Client: The target is the eukaryotic 60S ribosomal protein L27: MGKFMKPGKVVLVLAGRYSGRKAVIVKNIDDGTSDRPYSHALVAGIDCYPRKVTAAMGKKKIAKRSKIKSFVKVYNYNHLMPTRYSVDIPLDKTVVNKDVFRDPALKRKARREAKVKFEERYKTGKNKWFFQKLRF

The starting design is a nanobody: QVQLQESGGGLVQPGGSLRLSCAASGSLASIDILGWYRQDPGKGRELVALINSEGITGYAGSVKGRFTISRDNAKNTVYLEMSSLKPEDTAVYYCNAIYFPSRTGGEEFWGQGTQVTVSS

The predicted pose of the binder on its target:
Amino acid sequence: MGKFMKPGKVVLVLAGRYSGRKAVIVKNIDDGTSDRPYSHALVAGIDCYPRKVTAAMGKKKIAKRSKIKSFVKVYNYNHLMPTRYSVDIPLDKTVVNKDVFRDPALKRKARREAKVKFEERYKTGKNKWFFQKLRF
Amino acid sequence: QVQLQESGGGLVQPGGSLRLSCAASGSLASIDILGWYRQDPGKGRELVALINSEGITGYAGSVKGRFTISRDNAKNTVYLEMSSLKPEDTAVYYCNAIYFPSRTGGEEFWGQGTQVTVSS
């Protein structure tokens, strides 16, 4: 299981508020910790996916539709389904880490870091499947 | 193109067992995620179980321990073994397949559904 949960791996969330969402592994913790004595991972994922855009739309509409809402959360491995895909989206791990959950301001900064990096990658046209909403 | 057809639904008493099958018209070997979903009338589809190309499985909490997903690539078939069935498991069950081409985005294929009714 640990080989499928390495940083950069794309996973599907199976439970909770974000069930059906895609996320990327930021940090895997295969052997658990004292406060979480089970395999778990920090993920950054997409809560609200960007909407389809067309060439007929104006610049302001395209920009509005290209916005992404992100999340950061820790999951038990049992709540994640790994895919064969990885993404090379450079999240700043000094901003996106497990310590952010102790402080709402740090959590907001972590979500913003993920949002910015996801939107930047989306604009390149790379990793299209990661940004595509699935029908769970 | 992959076409999916579910079968094996029916009426069963509480505590009973049922096996759903999902036959594919194309090869399942290239499919990244296979799964079962269910839907009550007037509600959205609910995840039941998933299996990836490596055989890793995942389950909704409401069915964990009672349902088992499996695949047989030689028969191009996905199964859902359901046991200890409850009236709350009554739904139309749908087979789903997801293929992840990295350049073009993903493709999803859905079956037509099979009715499972758990009633005394």

How does it sit on the target?

Consultant: Nothing here is measured; the structures and all effects on binding are computed. Numbering is sequential along each chain, with no antibody scheme.

The binder's CDR2 lies against a largely nonpolar patch. Its Leu50 meets the target's Leu14 and Met81, its Ile56 covers Met1, Phe4, Met81 and Pro82, and its Asn52 hydrogen bonds to the Pro82 backbone. From CDR1, Ile33 also touches Met81, and Asp32 forms a salt bridge with the target's Arg84. In CDR3, Phe100 rests against the target's Thr83, Tyr85 and Trp129, while Glu108 reaches the target's C-terminal tail, as do framework residues Tyr37 and Trp110.

Client: Taking that as the parent, what happens to binding if we go with Arg103 to Thr?

Consultant: It is predicted to stay roughly unchanged. Arg103, in CDR3, only grazes the target's Lys128, and threonine finds no lasting contact. The long, charged side chain seems to contribute little here. We keep the parent.

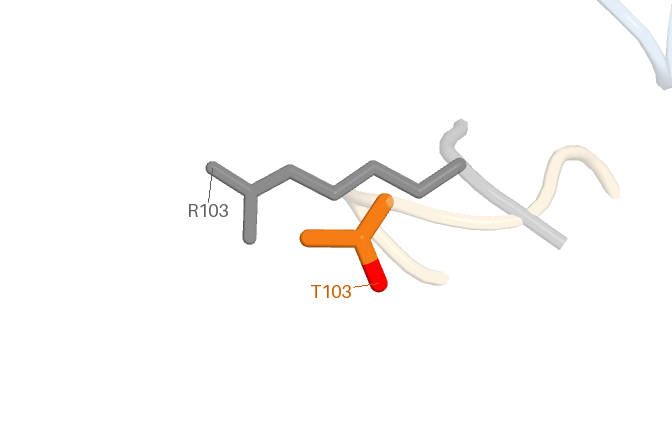
Arg103 to Thr, with the old side chain gray and the new one orange; target residues, blue in close-ups, are too distant to appear here. Throughout, dashed lines are the polar contacts of just the one model drawn; the text counts only contacts that most of the models share.

Client: How does the Asn52 to Leu design compare with the parent in affinity?

Consultant: It is predicted to fall far short. Asn52 lies against the target's Met81 and hydrogen bonds to the backbone of Pro82. Leucine is similar in size, but its side chain cannot make that bond, so it may leave a backbone group covered and without a partner. That is an inference, since this design has no reliable pose to inspect. Asn52 stays.

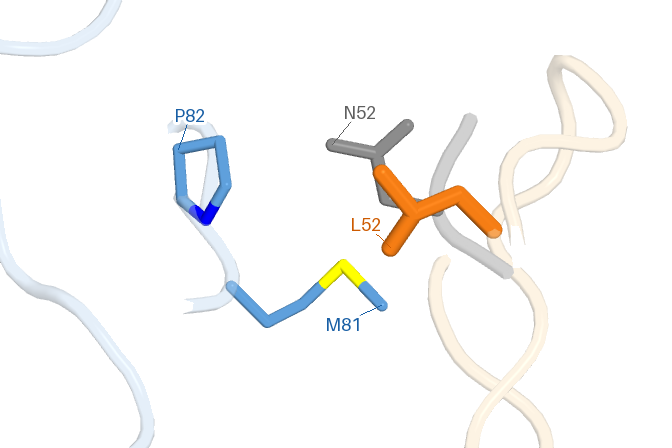
Asn52 to Leu, beside the target's Met81 and Pro82.

Client: Gain, loss or no change from Glu54 to Tyr?

Consultant: No real change is predicted. Glu54, in CDR2, leans on the target's Phe4. Tyrosine keeps that contact and also reaches Arg84, while the binder's Ile33 loses touch with the target's Met81. The larger ring rearranges contacts without an evident net benefit, so it is not adopted.

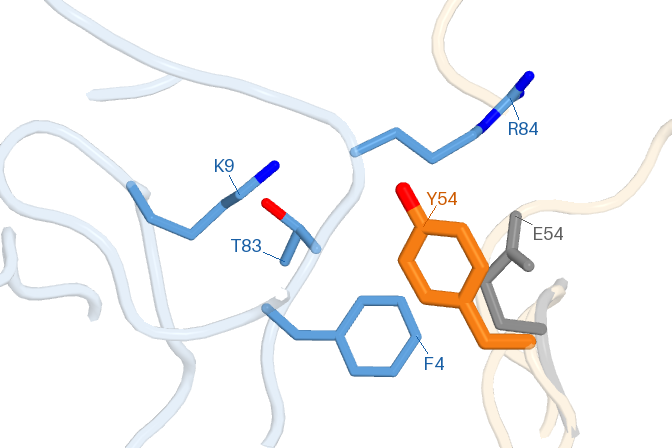
Glu54 to Tyr, with the target's Phe4, Lys9, Thr83 and Arg84.

Client: Might the Glu54 to Gln design be expected to bind more poorly?

Consultant: No, similar binding is expected. Glutamine meets the target's Phe4 as glutamate does, and the binder's Ile98 picks up a contact with the target's Leu134. With an acid, an amide and an aromatic ring all faring alike, the negative charge at position 54 appears dispensable. The parent stands.

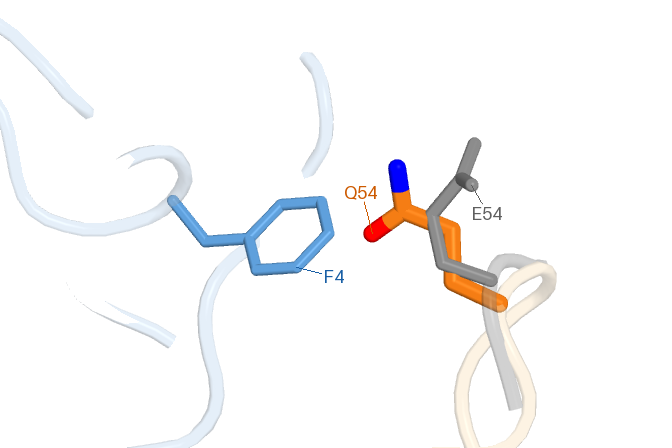
Glu54 to Gln, next to the target's Phe4.

Client: What does Tyr59 to Phe do to binding?

Consultant: Very little, by the prediction. This CDR2 residue only brushes the target's Leu14, whichever ring it carries. The mutation removes a hydroxyl that has no apparent job at the interface, and we stay with tyrosine.

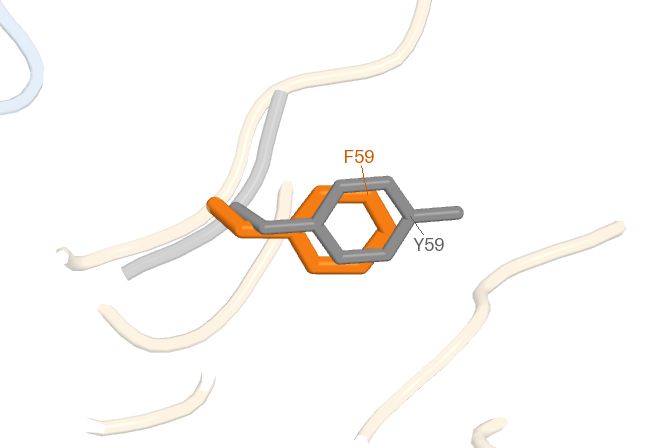
Tyr59 to Phe, with no target residue near enough to draw.

Client: Where does Gly58 to Asp stand against the parent in affinity?

Consultant: Far below it, as modelled. Gly58, also in CDR2, lightly touches the target's Leu14 and Met81. The aspartate design cannot be placed on the target with confidence, so its contacts are unknown. Plausibly there is little room for a side chain here, and a carboxylate would have to shed water beside two nonpolar residues that offer nothing in return. Glycine is retained.

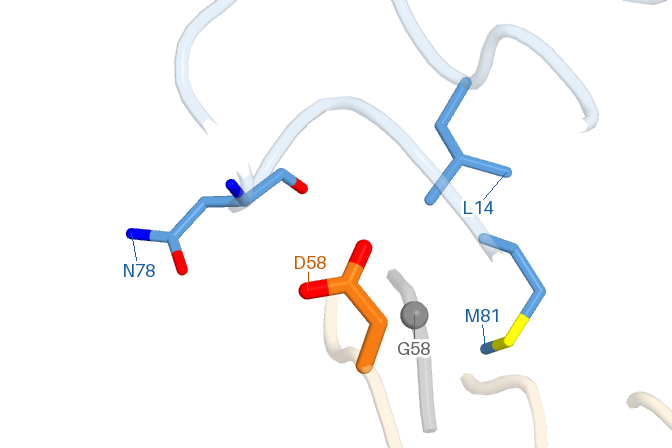
Gly58 to Asp, with the target's Leu14, Asn78 and Met81.

Client: Is Ser102 to Asn a gain, a loss or neither?

Consultant: Neither, in predicted binding. Ser102, in CDR3, skims the target's Tyr85, whereas asparagine has no steady partner. The binder's Trp110 also comes away from the target's Arg135, at no apparent overall cost. One small polar residue serves about as well as the other, and the parent is unchanged.

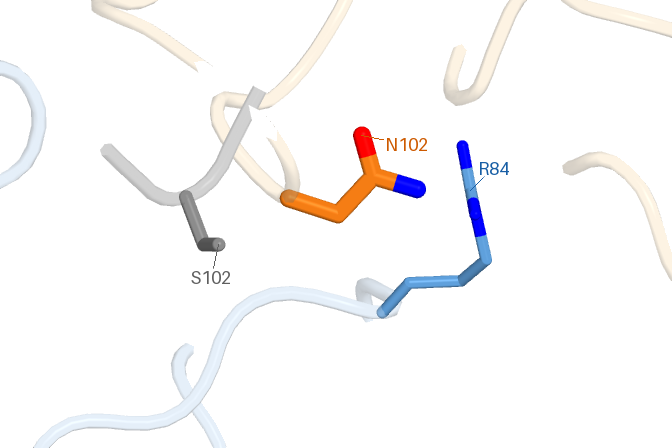
Ser102 to Asn near the target's Arg84, with the old binder laid onto the new pose.

Client: Should we expect poorer binding from Tyr99 to Phe?

Consultant: No, the computed binding is about the same. Tyr99, in CDR3, has only a glancing contact with the target's Arg84, and phenylalanine holds none. Once again the binder's Trp110 leaves the target's Arg135, which suggests that this contact is not essential. The starting design is still the parent.

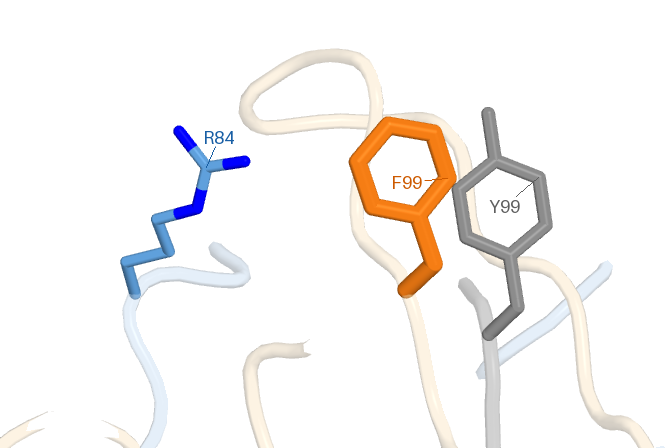
Tyr99 to Phe, with the target's Arg84.

Client: What happens to binding with Glu108 to Asp?

Consultant: It is predicted to improve. Glu108, in CDR3, lies against the target's Leu134 and hydrogen bonds to the backbone of Arg135. Aspartate keeps the charge on a side chain one carbon shorter, and hydrogen bonds to the target's Trp129 instead. The shorter reach may suit the tryptophan's ring NH, a good donor for a carboxylate.

The surrounding interface shifts too, so that bond may not be the whole explanation. The binder's Leu47 and Trp110 gain contacts with the target's Gly20 and Leu134, respectively. Its Asp32, Ile33 and Tyr37 lose their respective packing against Arg84, Met81 and Phe136, and its Arg103 comes near the target's Lys9, a like charge. This design becomes the parent.

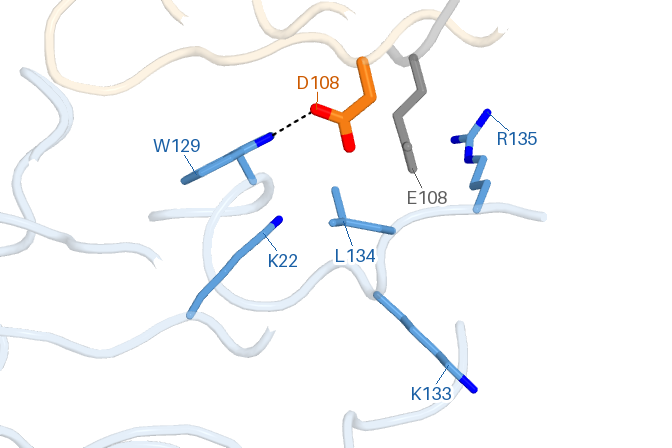
Glu108 to Asp, with the target's Lys22, Trp129, Lys133, Leu134 and Arg135.

Client: How does Leu50 to Tyr compare with this new parent in affinity?

Consultant: Its predicted affinity is much lower. In the parent, Leu50 of CDR2 nestles among the target's Leu12, Leu14 and Met81, an aliphatic side chain on a greasy surface. The tyrosine design has no dependable pose. Its rigid ring and polar hydroxyl are probably hard to fit where leucine sits, and we keep Leu50.

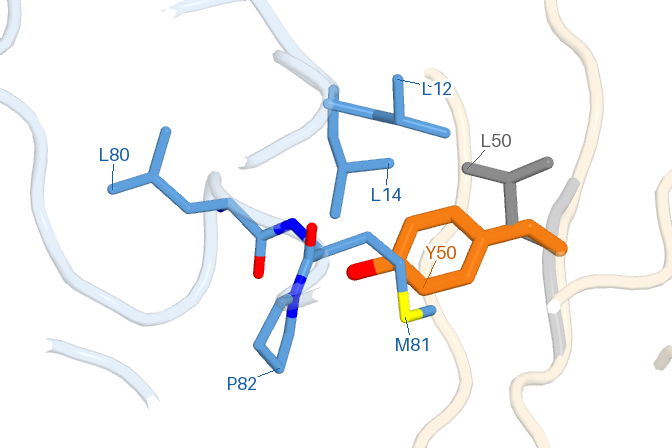
Leu50 to Tyr, laid onto the parent's pose, with the target's Leu12, Leu14, Leu80, Met81 and Pro82.

Client: Gain, loss or no change from Asn52 to Arg?

Consultant: A predicted gain. In the current parent, Asn52 still touches the target's Met81 but no longer bonds to the Pro82 backbone. Arginine keeps the Met81 contact and restores that hydrogen bond, although the binder's Glu54 lets go of the target's Phe4.

Arginine has a flexible hydrocarbon stem for packing and hydrogen bond donors at its tip. Considering asparagine and leucine too, the position seems to favor a side chain that can donate to the target's backbone as well as pack. Arg52 is carried forward with Asp108.

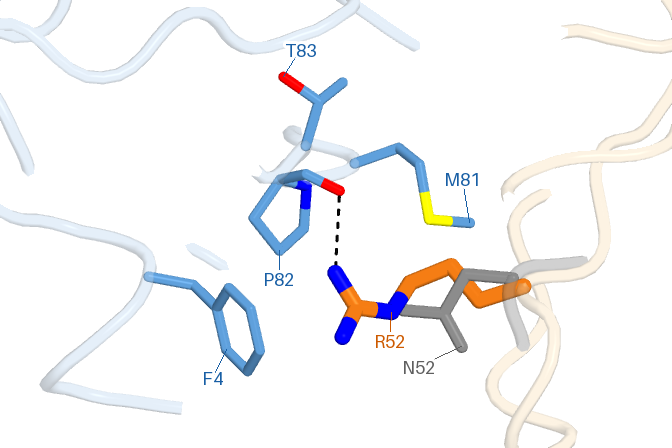
Asn52 to Arg, with the target's Phe4, Met81, Pro82 and Thr83.

Client: Might Ile33 to Gly bind the target more poorly?

Consultant: Yes, far poorer binding is expected. Ile33, in CDR1, now rests on the target's Thr83. Glycine removes the whole side chain and gives the backbone more freedom, so it could both leave a gap and loosen the loop. Without a trustworthy pose for this design, those explanations cannot be separated. Ile33 remains.

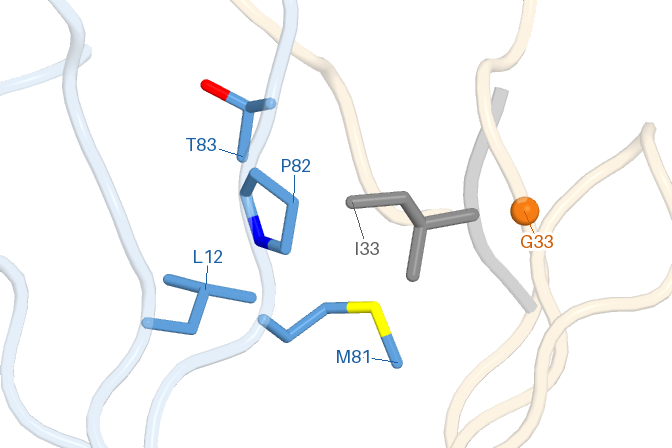
Ile33 to Gly, laid onto the parent's pose, with the target's Leu12, Met81, Pro82 and Thr83.

Client: What if we go with Thr104 to Phe?

Consultant: Predicted binding hardly moves. Thr104, in CDR3, is in faint contact with the target's Tyr85 and Ser86. Phenylalanine settles against Ser86, and the binder's framework Arg45 gains a contact with the target's Arg135. A small polar serine may offer a large hydrophobic ring little reward. The mutation is left out.

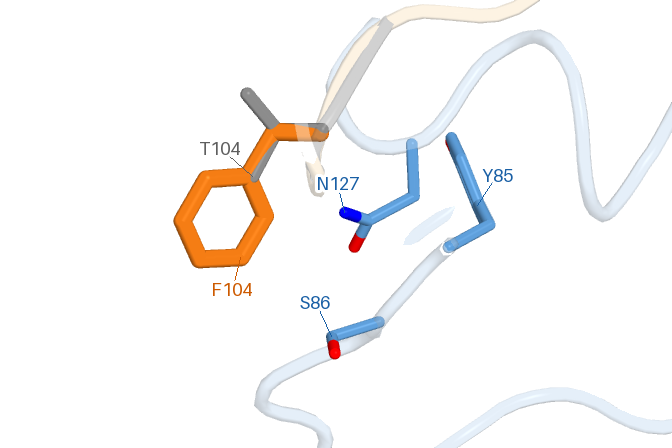
Thr104 to Phe, with the target's Tyr85, Ser86 and Asn127.

Client: How does the affinity of Gly105 to Glu compare with the parent's?

Consultant: It is predicted to outperform the parent. Both glycine and glutamate at this CDR3 position merely graze the target's Tyr85. Elsewhere, the binder's Arg45 comes against the target's Arg135, and its Trp110 loses the target's Phe136.

These contacts do not explain the gain, particularly as the same Arg45 contact appears with Thr104 to Phe. A less flexible loop, or general attraction to a target rich in lysine and arginine, could contribute, but both are conjecture. Glu105 joins the parent.

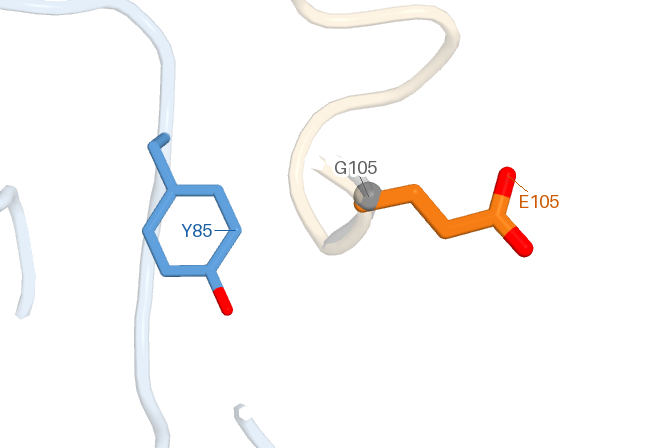
Gly105 to Glu, beside the target's Tyr85.

Client: Does Arg103 to Ser bring a gain, a loss or no change?

Consultant: Essentially no change in modelled binding. In this parent, the backbone of Arg103 hydrogen bonds to the backbone of the target's Ser86, and serine preserves that bond. A contact between main chains can survive a very different side chain, and the tolerance agrees with the earlier threonine design. We keep Arg103.

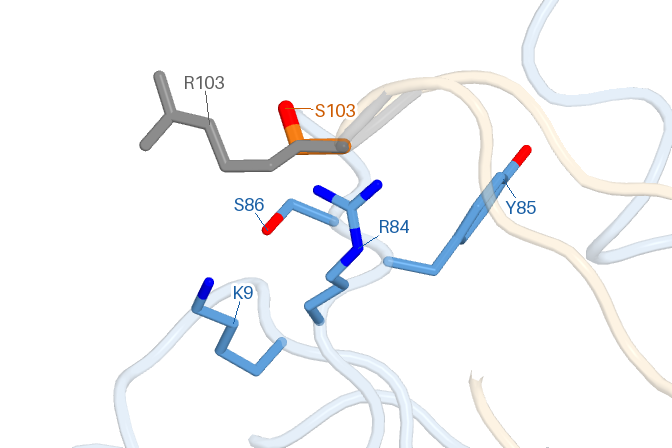
Arg103 to Ser, with the target's Lys9, Arg84, Tyr85 and Ser86.

Client: Which design is best overall?

Consultant: The one combining Glu108 to Asp, Asn52 to Arg and Gly105 to Glu. It is predicted to bind far better than the starting design, and its interface is modelled with confidence.

Its sequence is: QVQLQESGGGLVQPGGSLRLSCAASGSLASIDILGWYRQDPGKGRELVALIRSEGITGYAGSVKGRFTISRDNAKNTVYLEMSSLKPEDTAVYYCNAIYFPSRTEGEDFWGQGTQVTVSS

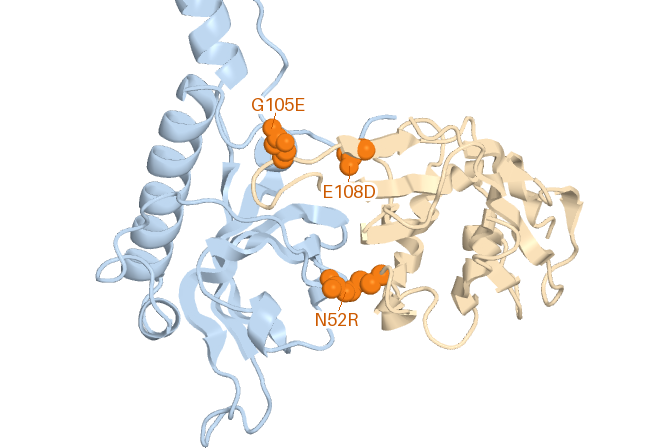
The whole final complex, with the target pale blue, the binder pale orange and the side chains that differ from the start as orange spheres.

Client: So what does this target want from a binder?

Consultant: The predictions favor a close, nonpolar fit around the target's Leu12, Leu14 and Met81, supplied by the binder's Leu47 and Leu50, with glycine kept at 58. Next to that patch, they favor a packing side chain such as Ile33 on the target's Thr83, and a long hydrogen bond donor at 52, where arginine lies against the target's Phe4 and Met81 and reaches the Pro82 backbone.

In CDR3, they favor the short acid Asp108 bonded to the target's Trp129, and glutamate over glycine at 105, for reasons that remain unclear. The binder's Ile98 and Phe100 also lie against Trp129, its Asp32 pairs with the target's Arg84, and its Gln39 and Arg45 bond to the backbone of the target's tail, though no mutation tests these residues. The substitutions at binder positions 54, 59, 99, 102, 103 and 104 make little predicted difference, even when they add contacts.

The changes to avoid, on these predictions, cluster around the target's Met81 and Thr83: a bulky polar ring at binder position 50, a purely nonpolar side chain at 52, an acid at 58, and loss of the side chain at 33.